# Side-chain edits in an antibody Fv against a STAS/SEC14 domain-containing protein

Target, a STAS/SEC14 domain-containing protein from Rhodobacterales: MPCRYTLHPDIGILHCRFSGHLHLDDILGFVDRALRDPGHRDGTNILADARALTRLDIDGPAQRRLSDRLVALERWRGMPRSCAIIAAGEPVWSLVGSIVATTSLESPVVFDRFRNPSGALAFVGLNPRLHSDRFGYLPVP

Starting Fv: VH: QVQLVQSGAEVKKPGASVKVSCKAFGYNFLRSVIHWVRQAPGQGLEWVGWILPIYGFTRYAQKFQGRVTMTRDTSISTAYMELSRLRSDDTAVYYCARQNLFTPEGLDSWGQGTMVTVSS VL: DIQMTQSPSSVSASVGDRVTIACQASQYIYNMLNWYQQRPGKAPQLLIYKASNLRSGVPSRFSGSGSGTDFTLTINSLQPEDFATYYCQQSDSLPWTFGGGTKLEIK

In silico complex, binder last:
């Protein structure tokens, strides 16, 4: 399954994993499923791991549609939250950066992208030394 | 250590405005949400709204919509709440409080409070 | 808006007693409930978040329980510093709302 998530309600994290070949509709359907999960409470932070993504088919118009949809979905949520996105390299790195920049201008979600899990964990309020193992990431010394 | 330091007490006449400041110390001001909560004398706590300092977005309780404005100055790590068209039932202690985006906890640090008295 | 009803509004107790404070939400809020302590003349302080999680540095004599609409704060073996007002607060939806408070007084 190219889009998977695990909720960690005790620490307020939605852990997303993206793999393989994604199109816009895969992402939108995934976001809808995650938002409907009862464990996804207001203020849940997002840790998204896209390092296993091999191809992301989102052209310019699709990128704008994705950004508009994310802004619309967050407009009605009550609390700001943080979202860290882990990406390995091009072309995914630059595309994620563009989506982050566009969405951040109009959304109460504080986004950033990272090449490594430890920075992403810190960005969403976790201690990499304590929490890396919980997400299957290598421990930090 | 996380600390929120608020401006001093204010005495205002009905119809005036008041602007309360909240200066943040000991953490990254841009990675948190600042909430404002008030408490009338001898009464409970009432949520007023929040501001997200990094982008300046705000949400207000409907009761205060149109009378409250929350702003910030990121260069001095300071949040502000301005309440206009004051009336006697706005007399309260006004608190700023931090919600840490790193942990999904409640309001984990509070300012000392600013007493606003509205009297003729 | 979600109404939060606290009971009792006040309680007199002695050092060493066990006290329970109830909080009821007007609709289902899952575990999205926080407890605050407010000493006279001071700002509130967070004690418990998400119904049952003690904030770091809060004594273990404090505990929280419940989910859905009914929640309880329990203080075992009261200490002199525990005489304060306690507030519950829901964080499930805006506006965030507080209970009316429970004043804990020394007998």
């Amino acid at each position: 399954m190219p889009c998977r998530y695990t909720l960690h309600p005790d620490i307020g994290i939605l852990h997303c994993r993206f793999s393989g070949h994604l199109h816009l509709d895969d992402i939108l359907g995934f976001v809808d499923r995650a938002l409907r999960d009862p464990g996804h409470r207001d203020g849940t932070n997002i840790l998204a791991d896209a390092r296993a993504l091999t191809r992301l088919d989102i052209d310019g118009p699709a990128q704008r549609r994705l950004s508009d949809r994310l802004v619309a979905l967050e407009r009605w949520r009550g609390m700001p939250r943080s979202c860290a996105i882990i990406a390995a390299g091009e072309p995914v790195w630059s595309l994620v950066g563009s989506i982050v920049a566009t969405t951040s201008l109009e959304s109460p979600v504080v986004f950033d992208r990272f090449r490594n899990p430890s920075g992403a964990l810190a960005f969403v309020g976790l201690n990499p030394r304590l929490h890396s193992d919980r997400f299957g990431y290598l421990p930090v010394p | 250590q996380v600390q929120l330091v608020q401006s001093g007490a204010e005495v205002k006449k009905p119809g005036a405005s008041v602007k309360v400041s909240c200066k943040a110390f000991g953490y990254n001001f841009l990675r948190s949400v600042i909430h404002w909560v008030r408490q009338a004398p001898g009464q409970g706590l009432e949520w007023v709204g929040w501001i997200l300092p990094i982008y300046g977005f705000t949400r207000y309780a409907q009761k205060f919509q149109g009378r409250v404005t929350m702003t910030r100055d990121t260069s001095i790590s300071t949040a502000y709440m301005e309440l206009s068209r004051l009336r006697s039932d706005d007399t309260a202690v006004y608190y700023c409080a931090r919600q840490n985006l790193f942990t999904p906890e409640g309001l984990d640090s509070w300012g000392q409070g600013t007493m606003v008295t509205v009297s003729s | 808006d979600i109404q939060m009803t606290q009971s009792p509004s006040s309680v007199s107790a002695s050092v060493g007693d066990r006290v329970t404070i109830a909080c009821q939400a007007s609709q289902y809020i899952y575990n999205m409930l926080n407890w605050y302590q407010q000493r006279p003349g001071k700002a509130p302080q967070l004690l418990i978040y998400k119904a049952s999680n003690l904030r770091s540095g809060v004594p273990s004599r404090f505990s929280g329980s419940g989910s859905g609409t009914d929640f309880t704060l329990t203080i075992n073996s009261l200490q002199p510093e525990d005489f304060a007002t306690y507030y519950c607060q829901q964080s499930d939806s805006l506006p965030w709302t507080f209970g009316g408070g429970t004043k804990l007084e020394i007998k």

Binder residues are marked HC (heavy chain) or LC (light chain) and numbered sequentially along each chain. All structures and binding effects described here were computed, not measured.

The site centered on the target loop G78–M79–P80, surrounded by HC V33, H35, W50, L52 and L101 and by LC L94 and W96. HC CDR2 also covered the target stretch from S104 to V110, HC CDR3 reached target N45, F123 and G125, and LC Y30 and D92 met target R41. The starting Fv served as the first baseline.

## 1. HC P104K

HC P104K was predicted to be strongly affinity-enhancing. The CDR3 proline had only grazed target G43, whereas lysine hydrogen-bonded to target N45 and the backbones of G43 and P80. Nearby, the HC F102 backbone also gained a bond to target N45. A long, flexible hydrogen-bond donor probably suited polar groups that proline could not satisfy. The edit entered the baseline.

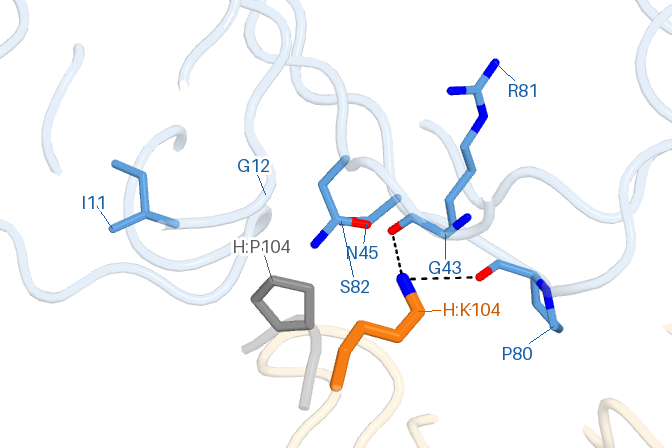
HC P104K near target G43, N45 and P80, with the old side chain in gray, the new one in orange and target residues in blue. Dashes in these pictures mark polar contacts in a single prediction; the text follows the consensus of the predictions, so the two can differ.

## 2. HC F102I and LC D92N

The variant with HC F102I and LC D92N showed much poorer predicted binding. In the baseline, HC F102 lay against target S82 and F123, and LC D92 formed a salt bridge with target R41. The variant could not be placed reliably on the target. Loss of the ring, the charge or both may have been responsible, and neither edit was kept.

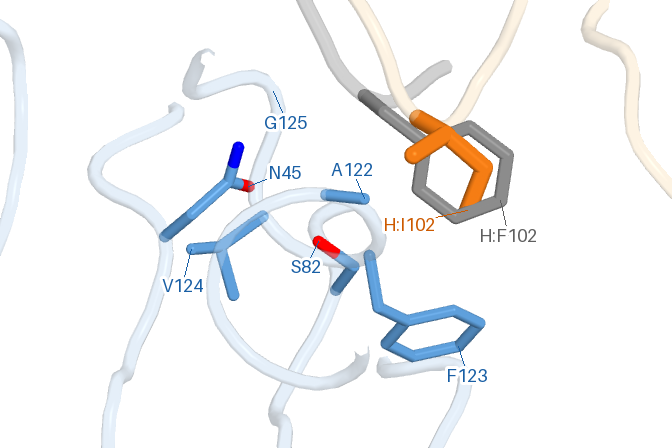
HC F102I beside target N45, S82 and F123.

## 3. HC V33S

HC V33S was expected to disfavor complex formation strongly. The CDR1 valine had rested on target P80, and no dependable pose emerged with serine. A smaller, polar side chain probably covered the nonpolar proline ring poorly. Valine was retained.

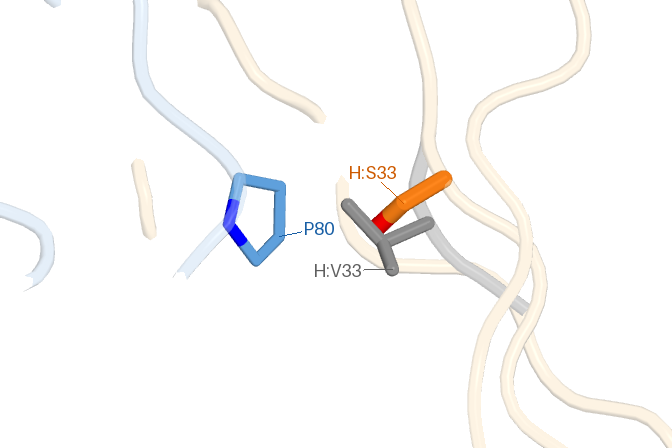
HC V33S next to target P80.

## 4. HC W50T

HC W50T was computed to be strongly affinity-reducing. This CDR2 tryptophan had spanned target G78, M79 and P80 and hydrogen-bonded to the G78 backbone. The variant's pose was uncertain, but threonine was presumably too short to replace either the broad indole surface or its bond. The baseline stood.

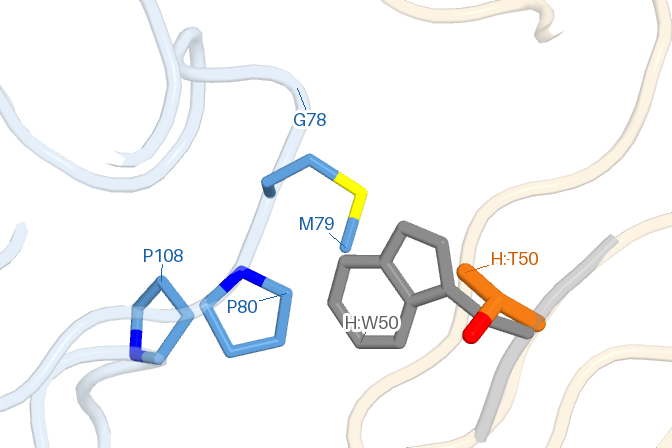
HC W50T, with the variant superimposed on the baseline pose, near target G78, M79 and P80.

## 5. HC R59I and LC Y28L

The variant with HC R59I and LC Y28L showed much poorer modelled binding. HC R59 had hydrogen-bonded to the backbones of target R75 and R77, whereas isoleucine only brushed G78. LC Y28 had no stable contact, and leucine scarcely reached target R41. HC H35 also lost its packing against target M79. The missing arginine bonds offered the likelier explanation, although the edits were not separated. Both were dropped.

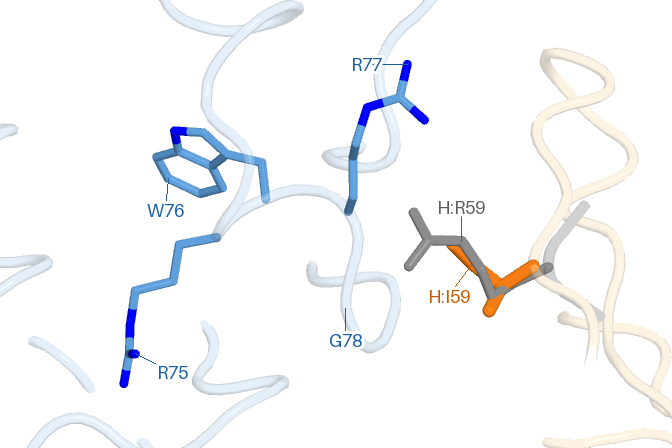
HC R59I alongside target R75, R77 and G78.

## 6. LC S93K

LC S93K was predicted to favor complex formation. At this CDR3 position, serine and lysine alike made only marginal contact with target D42. Elsewhere, HC H35 came away from target M79, and HC R59 and LC Y30 lost their bonds to target R77 and P38, respectively. The contacts did not explain the gain, though longer-range attraction between lysine and the acidic target D42 may have contributed. The edit joined the baseline.

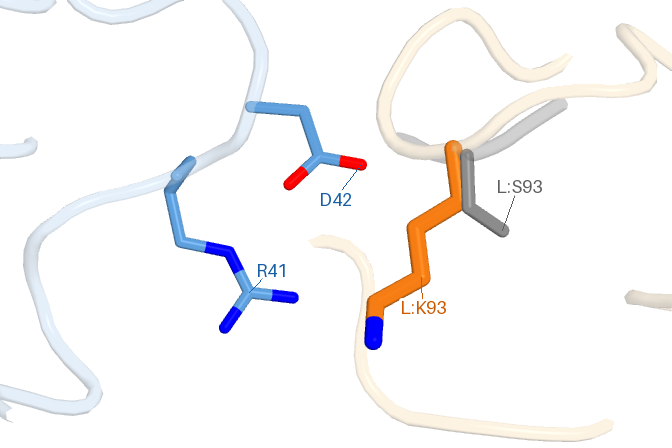
LC S93K near target R41 and D42.

## 7. LC W96M

The prediction for LC W96M was affinity-reducing. The CDR3 tryptophan had packed against target M79, which the new methionine hardly reached. A wide, rigid ring seemed to support that side chain better than a slender, flexible one, even though both were hydrophobic. Tryptophan stayed.

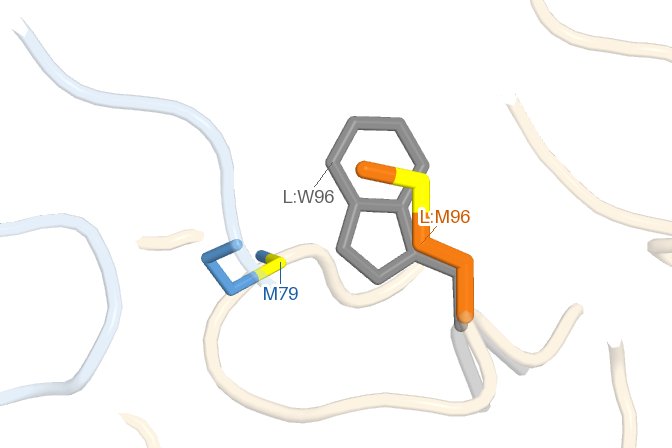
LC W96M next to target M79.

## 8. HC R59T

The HC R59T variant showed much poorer computed binding. In this baseline, the CDR2 arginine bonded to the backbone of target R75 and lay against G78. Threonine only skimmed target R77 and G78, and new packing between LC M32 and target R41 did not compensate. Together with trial 5, this suggested that short, branched side chains could not replace arginine's reach and donor groups. The edit was set aside.

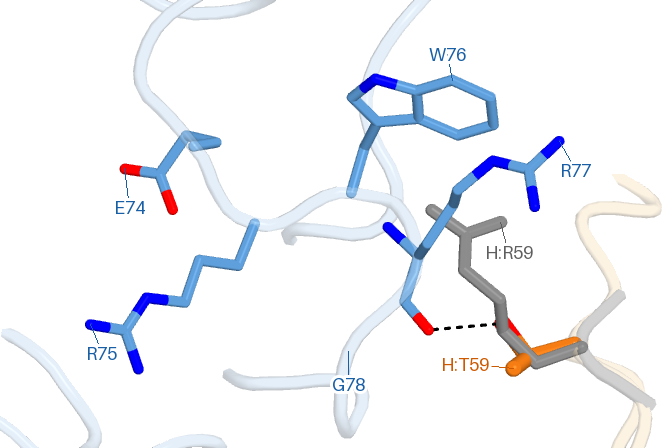
HC R59T beside target residues E74 through G78.

## 9. LC Y30D

LC Y30D was expected to disfavor complex formation. The CDR1 tyrosine had covered target P9 and R41. Aspartate kept contact with R41 and added a salt bridge to it, but left P9. The ring's wider coverage apparently outweighed an ion pair, which can cost much of its benefit in desolvation. The baseline kept tyrosine.

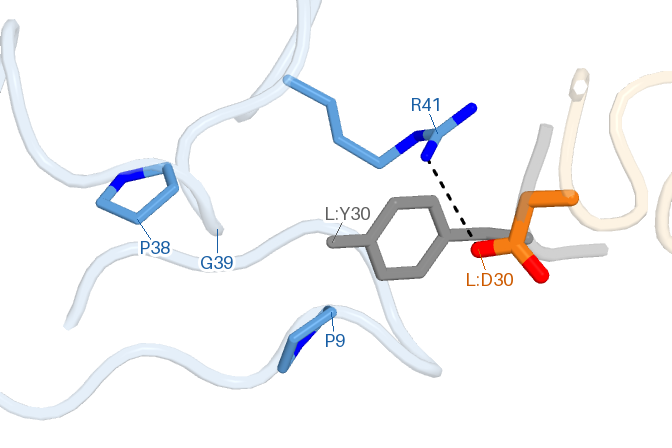
LC Y30D among target P9, P38 and R41.

## 10. HC N28T and HC Y55K

Together, HC N28T and HC Y55K were predicted to be strongly affinity-enhancing. HC position 28, in CDR1, had no stable target contact before or after. In CDR2, HC Y55 had bonded to target S104 and packed against S104 and V110. Lysine hydrogen-bonded to the backbones of target S104, S107 and V109 while lying along P108 and V110. HC R59 and LC Y30 also regained their bonds to target R77 and P38, although HC L101 and LC L94 lost some packing.

Lysine's ammonium group plausibly suited the carbonyls exposed where the target helix gave way to a loop, but a contribution from HC N28T could not be excluded. Both edits entered the baseline.

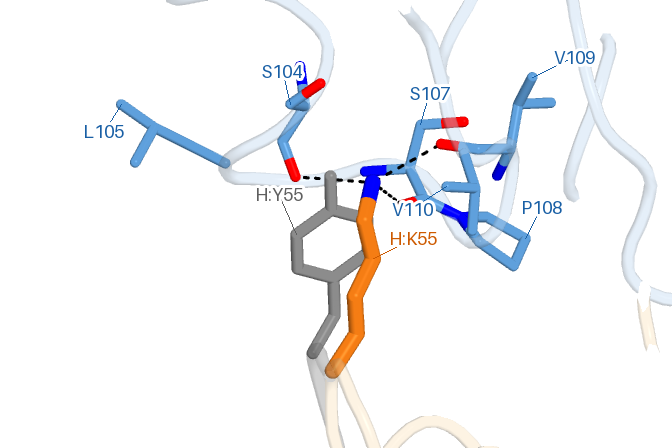
HC Y55K with target S104, S107, P108, V109 and V110.

## 11. LC N31L

The LC N31L variant showed essentially unchanged predicted binding. The CDR1 asparagine had bonded to the backbone of target D10. Leucine packed against that residue instead, while LC Y30 lost contact with target P9. These changes may have roughly balanced, and the edit was not adopted.

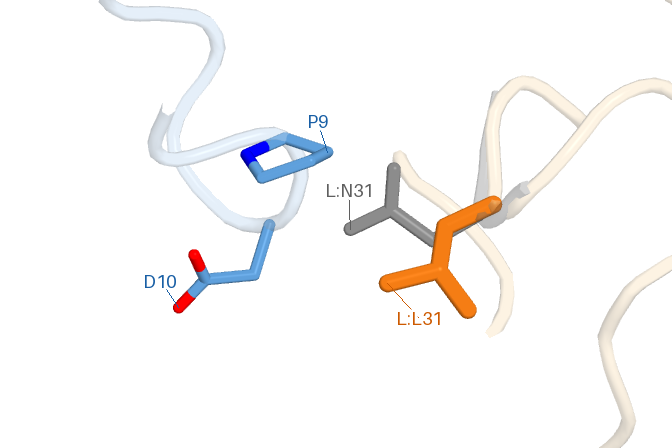
LC N31L near target P9 and D10.

## 12. HC F57R and HC K104S

HC F57R with HC K104S was computed to disfavor complex formation strongly. The CDR2 phenylalanine had lain across target E106, S107 and P108, and arginine traded that packing for a bond to the E106 backbone. Serine lacked the bonds that HC K104 had made to target G43, N45 and P80, and neighboring CDR3 contacts rearranged. Trial 1 suggested that removing the lysine was costly, but each edit's share remained unknown. Neither was kept.

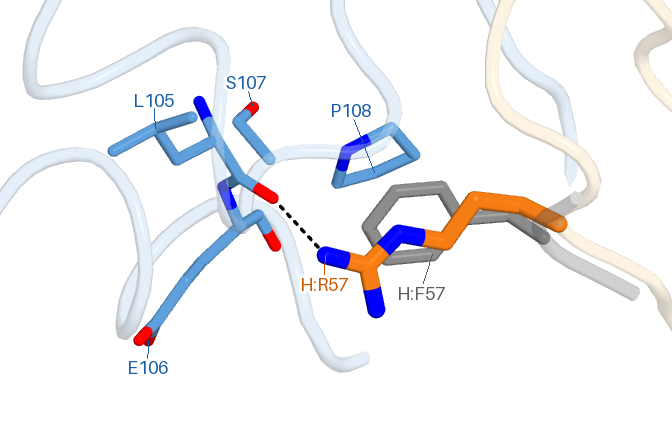
HC F57R alongside target E106, S107 and P108.

## 13. HC V33I and LC Y28F

The prediction for HC V33I with LC Y28F was affinity-neutral. Isoleucine sat against target P80 as valine had, and either ring at LC position 28 only grazed target R41. Unlike serine in trial 3, isoleucine preserved a branched, nonpolar surface, which probably explained its tolerance. The baseline was unchanged.

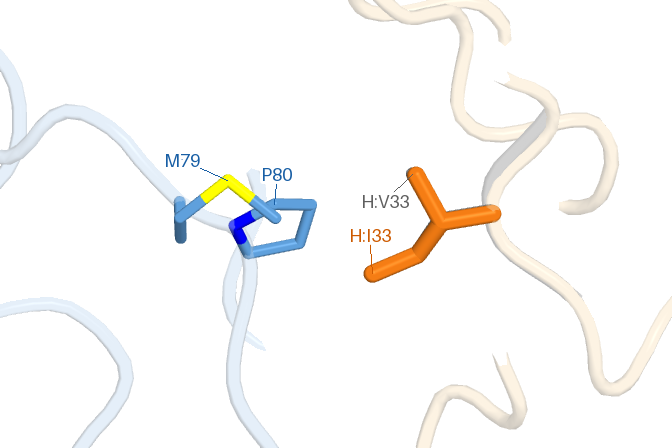
HC V33I beside target M79 and P80.

## 14. HC F102Y

The HC F102Y variant showed about the same modelled binding. Tyrosine preserved both the backbone bond to target N45 and the packing against S82 and F123. The shared ring appeared to do the packing, with no evident benefit from the hydroxyl. Phenylalanine was retained.

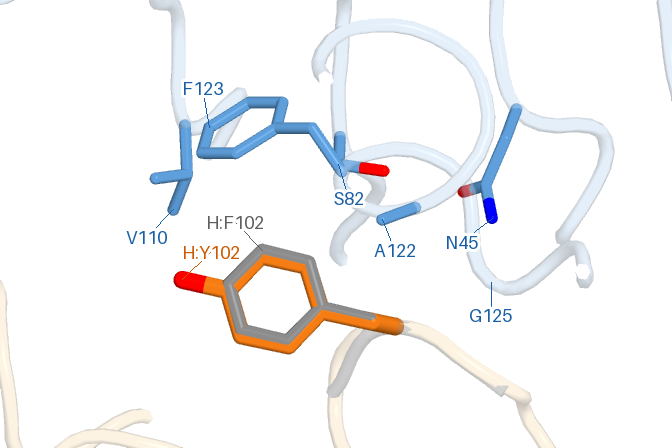
HC F102Y among target N45, S82 and F123.

## 15. HC K55N

HC K55N was predicted to disfavor complex formation. Asparagine still bonded to the backbone of target S107 but lost the bonds to S104 and V109 and the packing along P108 and V110. New contact between HC I54 and target V110 did not make up the difference. With HC T28 held constant, this supported a role for the lysine itself, probably through its length and charge. Lysine stayed.

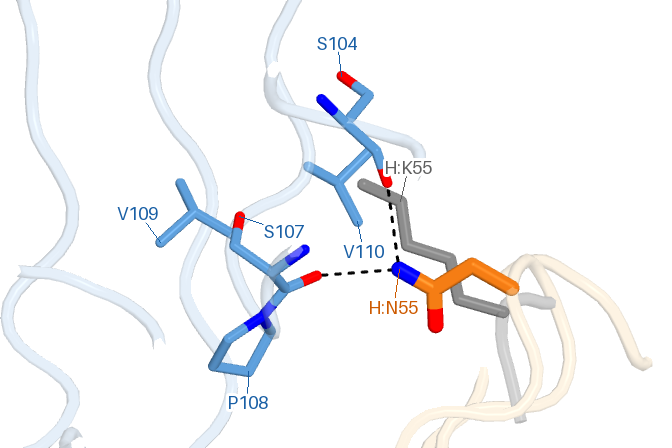
HC K55N near target S104, S107 and V109.

## 16. HC L52W and HC T103Y

HC L52W with HC T103Y was computed to be strongly affinity-reducing. HC L52 had contacted target P80 and P108, and HC T103 had rested on target G125. No reliable pose was obtained for the variant. One or both larger rings may have crowded the interface, and neither edit was carried forward.

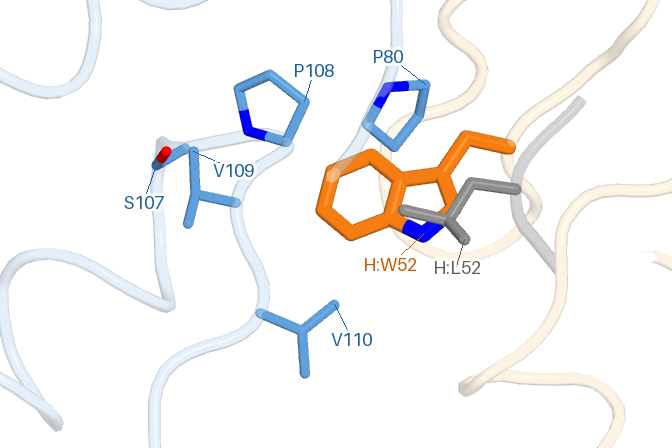
HC L52W beside target P80, P108 and V110.

## The best design and the target's preferences

The best design carried HC N28T, Y55K and P104K together with LC S93K. Its predicted binding was far better than that of the starting Fv, and its interface was modelled with confidence.

Final Fv: VH: QVQLVQSGAEVKKPGASVKVSCKAFGYTFLRSVIHWVRQAPGQGLEWVGWILPIKGFTRYAQKFQGRVTMTRDTSISTAYMELSRLRSDDTAVYYCARQNLFTKEGLDSWGQGTMVTVSS VL: DIQMTQSPSSVSASVGDRVTIACQASQYIYNMLNWYQQRPGKAPQLLIYKASNLRSGVPSRFSGSGSGTDFTLTINSLQPEDFATYYCQQSDKLPWTFGGGTKLEIK

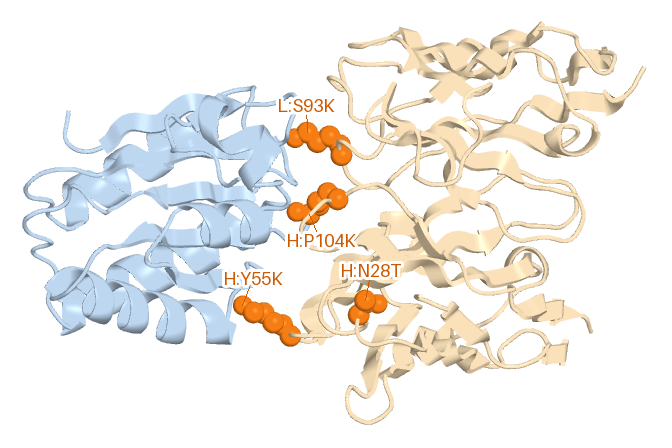
The whole final complex, with the target in pale blue, the binder in pale orange and side chains that differ from the start as orange spheres.

The predictions favored hydrophobic cover over the target G78–M79–P80 loop, with tryptophans at HC 50 and LC 96 and valine or isoleucine at HC 33. Around this center, they favored long, positively charged donors that reached the target backbone: lysine at HC 104 for target G43 and P80, lysine at HC 55 for target S104, S107 and V109, and arginine at HC 59 for target R75 and R77. Phenylalanine or tyrosine suited HC 102 against target S82 and F123, and tyrosine suited LC 30 against target P9 and R41. Lysine was also favored at LC 93, without a clear structural reason.

The predictions argued against shortening the long donors, shrinking the central hydrophobic side chains or exchanging the LC Y30 ring for a salt bridge. They also supported keeping HC L52, F57 and T103 and LC D92, though more tentatively, because each was changed only alongside another residue.